Q: What chemical problem does this site pose?

A: The target is a protein tyrosine phosphatase from Mycobacteroides abscessus. The site is mostly loops, with some helix, and mixes arginines and aspartates with aromatic rings and a proline. A binder must suit both signs of charge while covering the nonpolar surfaces among them.

Q: The target sequence is MSAEVNADYEIYSIVFVCQGNICRSPMALAAFRRFAIQYVWSDNVAADSAGTSRWHVGQEMDPRARKELQRRGYIVAPHLARRVSEADRNAMLMIALDVTTADRLRSRGFSPERIHLMSTYDSTPKNSPSIDDPYPGTQADFARVMGLFTDEGVEVVGASLPG

The starting design, an 81-residue helical minibinder, is LEELKRELQQANRGFQQAFIVLDDQYDFVDGLDKAAKKTASHLVKKYKKQKKEIDKGYERVDKNRKKVIKEYHAKIAAAAQ

Backbone model:
């Protein structure tokens, strides 16, 4: 390892956002991080997740989300739900997982040009504006949502980062 | 069966909207609380109490959400028989 492994590279920061930051956004983040390991060899990307509501702040990832990540062989990093904050205004990209979340970010004064729906990166675009909250569902719903992130979403987000 | 799943998702969206309302109420009161801390201790107590009442709202919404989810899971399980 050379002494300049991280010298002066610009950090491109991404935040995946849902309402509670216990289900969808942590799963999307995990999917992105796995894919971005391949991309990080060619650029500097920092990724995180957050929520728009204060209710779940300080709570761990939903056990069903953690179980789904484990089943698929993801590294499950420690996670405590957090609410978007002033520090997130410096993020290069905020990926909202549903339309309501995107609207909430705008109403809180986050820059519209940096807010994008996850569905915007879908290879089969249009008419897929939101990823349904799996919270009321079962493990099968978590598996379905996770599949959306691995099949359609986060790989395209990584490839679409500006150079 | 699929109709029940759609109803449950719609109910969950209702609870998500309730959390949004509580978030807005909390943010408004929190802003007033922070401003008041500079000038008057009795206003600080007042706003702290109001924030606690909003937290009770969160607890009620979350409790009812869990109850509704449990009820629908039972209905969905029965319909799948």
């Amino acid at each position: 390892m050379s002494a300049e492994v991280n010298a002066d590279y610009e950090i491109y920061s991404i935040v995946f956002v849902c309402q509670g930051n216990i289900c969808r956004s942590p799963m999307a983040l995990a999917a992105f991080r796995r894919f971005a390991i391949q991309y990080v060899w060619s650029d500097n990307v920092a990724a995180d997740s957050a929520g728009t509501s204060r209710w779940h702040v300080g709570q761990e990832m939903d056990p069903r989300a953690r179980k789904e990540l484990q089943r698929r062989g993801y590294i499950v990093a420690p996670h405590l739900a957090r609410r978007v904050s002033e520090a997130d205004r410096n993020a290069m990209l905020m990926i909202a997982l549903d339309v309501t979340t995107a609207d909430r970010l705008r109403s809180r004064g986050f820059s519209p040009e940096r807010i994008h729906l996850m569905s915007t990166y879908d290879s089969t675009p249009k008419n897929s504006p939101s990823i349904d909250d799996p919270y009321p569902g079962t493990q099968a719903d978590f598996a379905r949502v996770m599949g959306l992130f691995t099949d359609e979403g986060v790989e395209v987000v990584g490839a679409s980062l500006p150079g | 069966l699929e109709e029940l799943k759609r109803e449950l998702q719609q109910a969950n969206r209702g609870f998500q909207q309730a959390f949004i309302v509580l978030d807005d109420q909390y943010d408004f009161v929190d802003g007033l609380d922070k401003a008041a801390k500079k000038t008057a201790s009795h206003l600080v107590k007042k706003y702290k109490k109001q924030k606690k009442e909003i937290d009770k709202g969160y607890e009620r919404v979350d409790k009812n959400r869990k109850k509704v989810i449990k009820e629908y899971h039972a209905k969905i399980a029965a319909a799948a028989q």

How are changes to the binder assessed?

A: Structures and effects on binding are all computed, not measured. Each mutant is made from the incumbent, the best design so far, and compared with it.

Q: What does L8K/Y58D do?

A: Predicted affinity is lower. In the starting design, L8 on helix 1 rests against the target's P136, and Y58 on helix 2 lies against the target's R54 and W55. Both substitutions put charge where nonpolar surface made contact, which may be the cost, but the mutant has no reliable pose to show it.

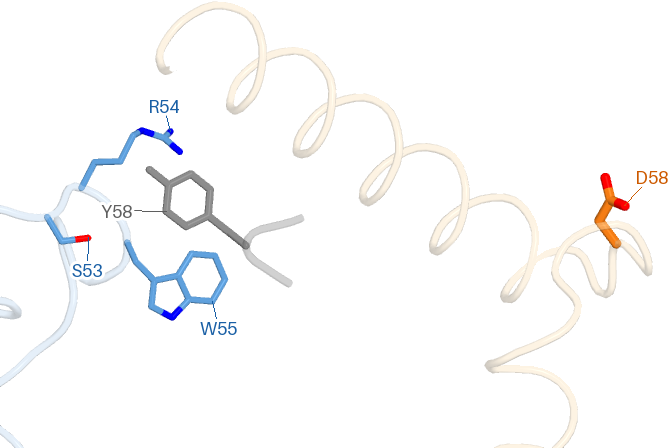
Y58D, overlaid on the earlier design's pose, near target S53, R54 and W55, with the old side chain gray, the new one orange and target residues blue. Here and below, any dashes link polar atoms that lie close in one sampled model; the description keeps to bonds found in a majority of the models.

Q: And Q9H/Y58H?

A: This is a poorer predicted binder. Q9 on helix 1 hydrogen-bonds to the backbone of the target's D133, a reach histidine may not reproduce. At 58, histidine offers a smaller, more polar ring. The mutant's placement is uncertain, so either change could be responsible.

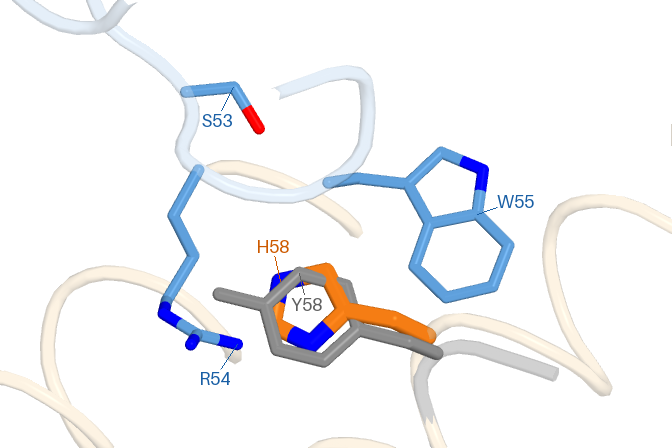
Y58H beside the target's S53, R54 and W55.

Q: How does Y58W/I69Q fare?

A: It is predicted to bind worse. I69 on helix 2 sits against the target's Y135 and P136, rings that a polar glutamine probably suits less well. Tryptophan keeps position 58 aromatic but changes its shape. Without a dependable pose, these remain inferences.

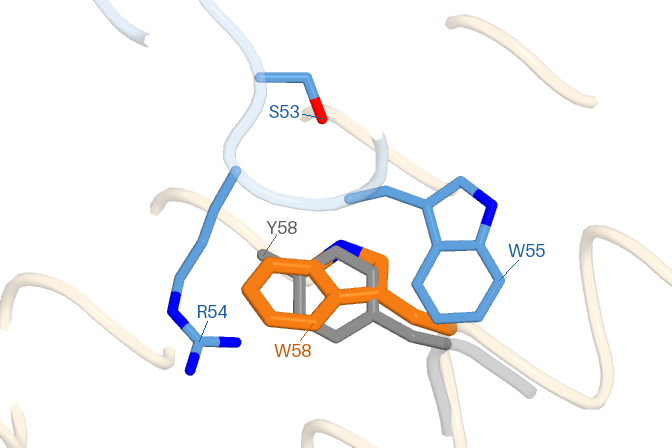
Y58W with target residues S53, R54 and W55.

Q: What about L8K/D27R?

A: The pair is expected to hurt. D27 on helix 1 forms salt bridges with the target's R83 and R108, so arginine would bring like charges together. Lysine again replaces the leucine touching target P136. Repulsion is plausible, though the new contacts are unresolved.

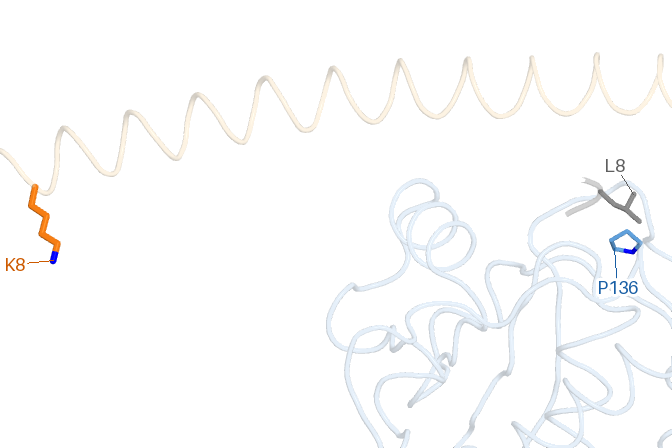
L8K, superimposed on the earlier design's pose, near the target's P136.

Q: What happens with F19Y/D27G?

A: There is a predicted loss. F19 on helix 1 lies against the target's W55, and tyrosine adds a hydroxyl to that ring. Glycine removes the carboxylate that pairs with target R83 and R108, and tends to loosen helices. No trustworthy pose emerges to separate these effects.

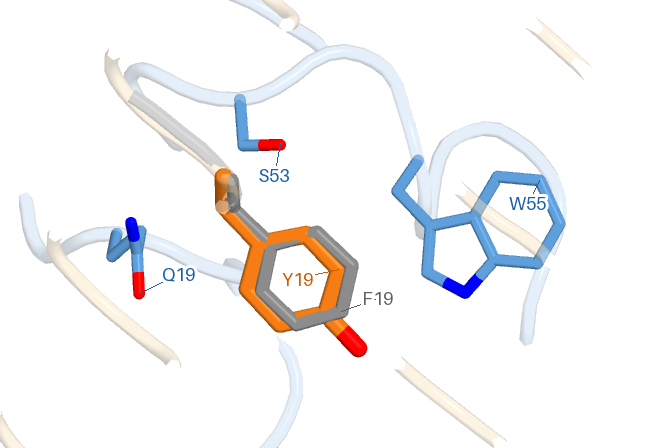
F19Y near the target's Q19, S53 and W55.

Q: And I69V/H73W?

A: Predicted affinity is about the same. Valine shortens the side chain touching target Y135 and P136, while tryptophan replaces a helix 2 histidine that hydrogen-bonds to the P136 backbone. The pose is uncertain, and a tie for the pair does not show that each change is harmless. The starting design remains the incumbent.

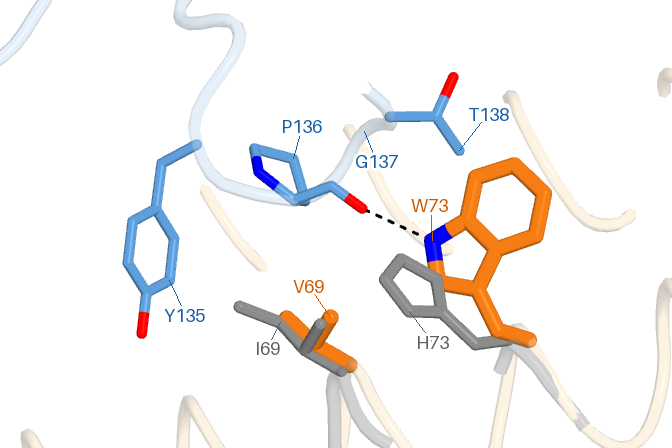
H73W and I69V alongside target Y135, P136, G137 and T138.

Q: What does Y58L/I69V give?

A: It gives a poorer predicted binder, again with no settled pose. Leucine removes the flat ring lying against target R54 and W55. Aspartate, histidine, tryptophan and leucine at 58 all appear in losing mutants, which suggests that tyrosine fits well, although each comes with another substitution.

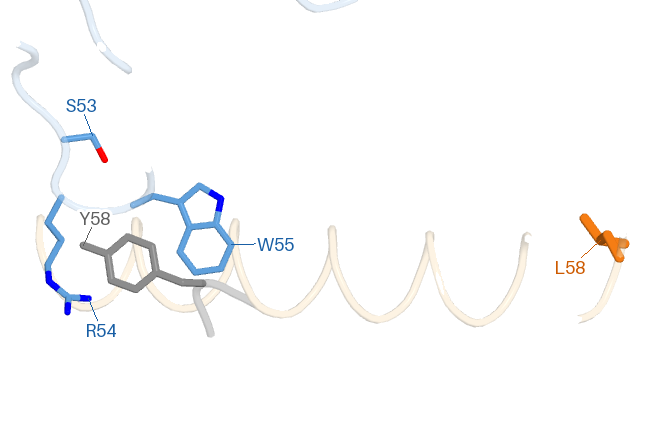
Y58L, placed on the earlier design's pose, beside target S53, R54 and W55.

Q: How about R13K/Y26W?

A: Predicted affinity is much higher, and this mutant becomes the incumbent. Both positions are on helix 1. R13 only grazes the target's D132, and K13 makes no lasting contact. W26 lies against the target's R54, as Y26 does. A broader ring may cover the arginine better, since aromatic faces interact favorably with its flat, positive end, but the gain belongs to the pair.

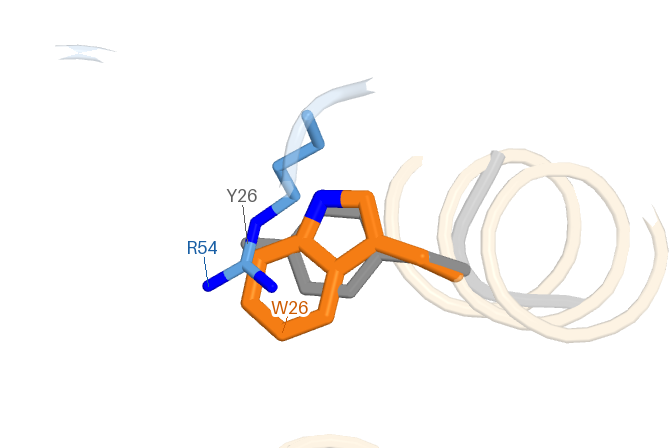
Y26W next to the target's R54.

Q: What does F19Y/I69F do on that background?

A: It is predicted to bind worse. Y19 keeps the packing against target W55 and adds a hydrogen bond to it, F69 still touches target Y135 and P136, and the binder's R65 gains a salt bridge with target D133. These contacts do not explain the loss, and they show that extra bonds need not improve a prediction.

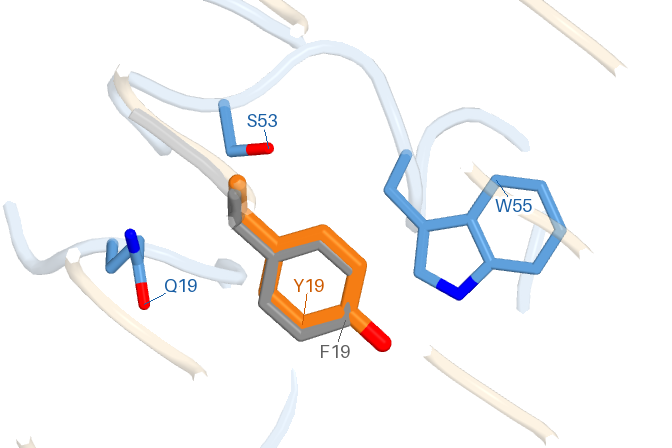
F19Y with the target's Q19, S53 and W55.

Q: And D27N/E59D?

A: Predicted affinity is lower. The salt bridges from D27 to target R83 and R108 give way to a hydrogen bond from N27 to R83. On helix 2, E59 rests against target W55, which the shorter D59 scarcely reaches. The binder's R65 gains a salt bridge with target D133, but the lost charge pairing, the lost reach or both apparently outweigh it.

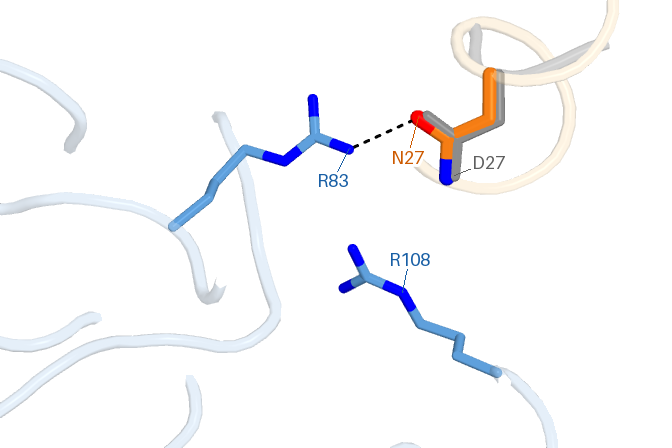
D27N near the target's R83 and R108.

Q: What follows from D24K/I69A?

A: A large predicted loss follows. D24 on helix 1 forms a salt bridge with the target's R104, and lysine reverses that charge. Alanine removes most of the side chain that meets target Y135 and P136. Either could be costly, and the mutant cannot be placed with confidence.

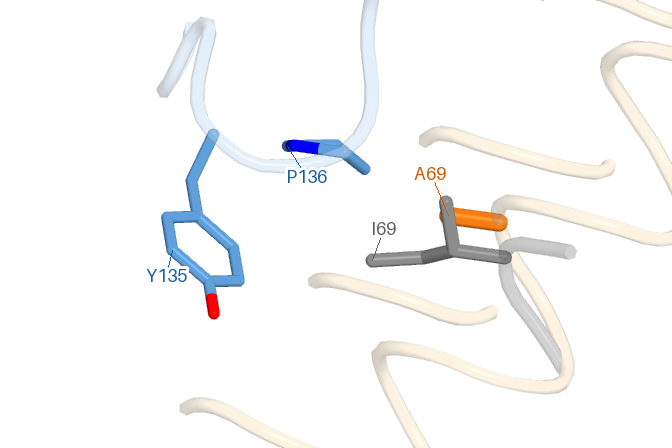
I69A beside the target's Y135 and P136.

Q: What about I69V alone?

A: It is a far poorer predicted binder. V69 still touches target P136 but loses Y135, so isoleucine's extra carbon seems to be needed to span both rings. The tie for I69V/H73W comes from a different incumbent and includes a larger residue nearby, either of which might mask the cost.

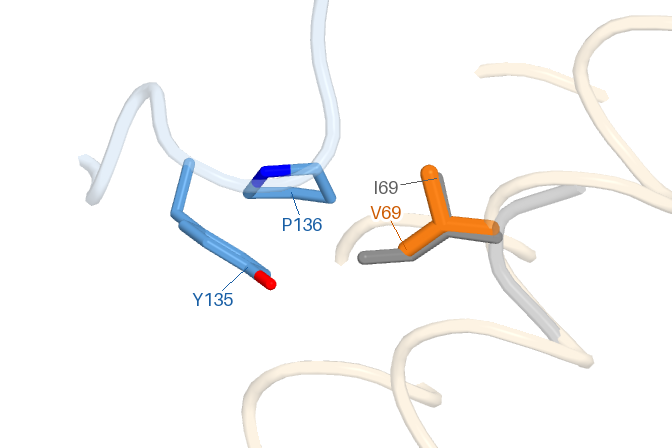
I69V with target residues Y135 and P136.

Q: How does K49A/A78V fare?

A: It is predicted to bind better and becomes the incumbent, keeping R13K/Y26W. Neither helix 2 position makes steady contact with the target before or after, and the binder's D27 even loses its salt bridge with target R108. An effect on the binder's own helices is possible, but the contacts do not account for the gain.

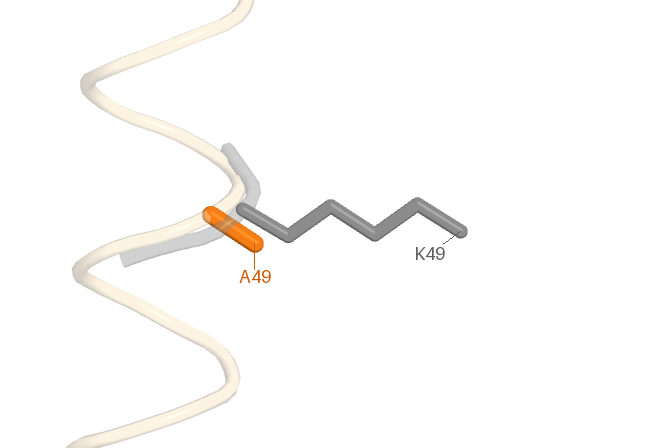
K49A, with no target residue near enough to draw.

Q: And D33E?

A: Predicted affinity is higher, so D33E is carried forward too. This helix 1 position has no persistent target contact with either side chain, yet the binder's D27 regains its salt bridge with target R108. Glutamate favors helices more than aspartate does and may steady this stretch, an indirect effect that remains an inference.

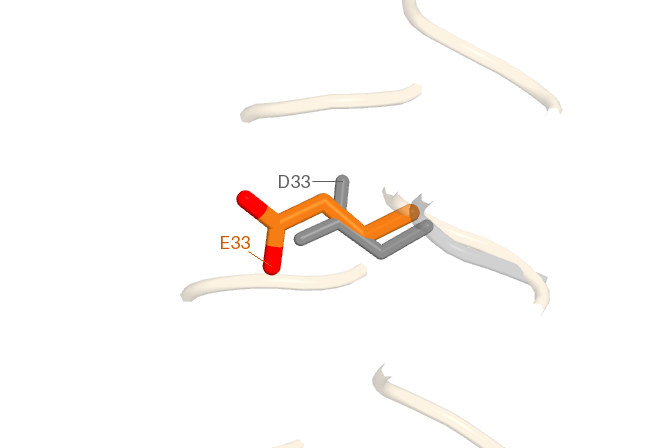
D33E, with no target residue within drawing range.

Q: What does N12W/I69E do?

A: The combination is expected to hurt. N12 on helix 1 hydrogen-bonds to target D133 and touches P136. W12 keeps both interactions and also packs against target D133 and Y135. The binder's Q16 and R65 gain hydrogen bonds to target Q19 and Y135, respectively. However, E69 retains only P136, and the binder's E59 loses contact with target W55. The missing contact between 69 and Y135 echoes I69V, but tryptophan may share the blame.

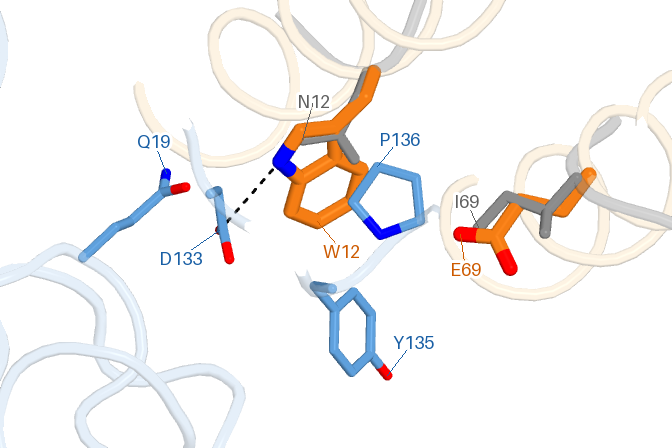
N12W and I69E among the target's Q19, D133, Y135 and P136.

Q: What about S41P?

A: Predicted affinity is essentially unchanged, and the incumbent stays. Neither serine nor proline at this helix 2 position keeps contact with the target. Proline often disrupts helices, but the predictions appear to tolerate it here.

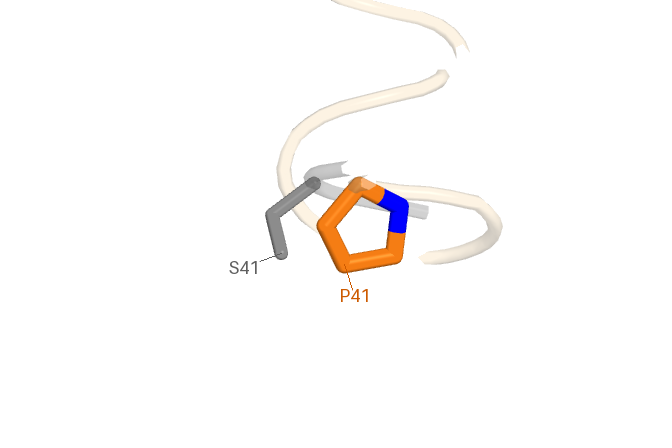
S41P, with no target residue close enough to show.

Q: Which design is best overall?

A: The one carrying R13K/Y26W/D33E/K49A/A78V. It is a far better predicted binder than the start, with a confidently modelled interface. Its sequence is LEELKRELQQANKGFQQAFIVLDDQWDFVDGLEKAAKKTASHLVKKYKAQKKEIDKGYERVDKNRKKVIKEYHAKIAVAAQ

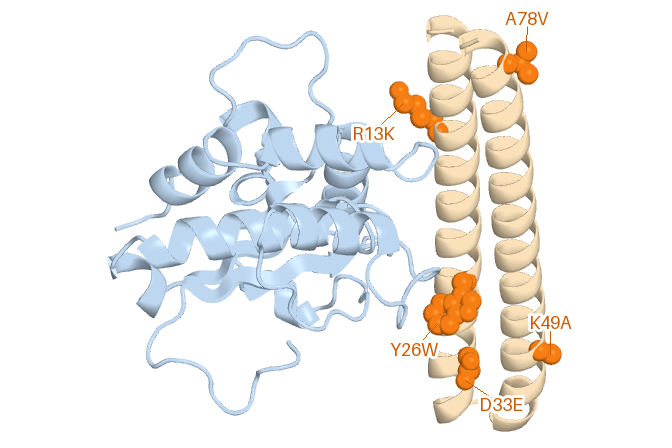
The final complex, with the target pale blue, the binder pale orange and side chains that differ from the start as orange spheres.

Q: What does this target want from a binder?

A: The predictions favor acids facing its arginines: binder D24 at R104, D27 at R83 and R108, and D55 at R54. They favor aromatic cover for the target's R54 and W55, supplied by binder W26, Y58 and F19, with E59 and D62 also against W55. On the target's loop from D132 to P136, they favor nonpolar packing from binder L8 and I69, and hydrogen bonds from Q9, N12, Q16 and H73. The clearest evidence is for an isoleucine at 69 that reaches both Y135 and P136. Binder D23 also hydrogen-bonds to target S53 and the R54 backbone, though it is never varied.

The predictions argue against shortening 69 and, less firmly because the substitutions come in pairs, against removing or reversing the charge at 24 or 27, putting lysine at 8, shortening E59, or replacing F19 or Y58. Positions away from the interface can also bring predicted gains, while added contacts alone do not ensure one.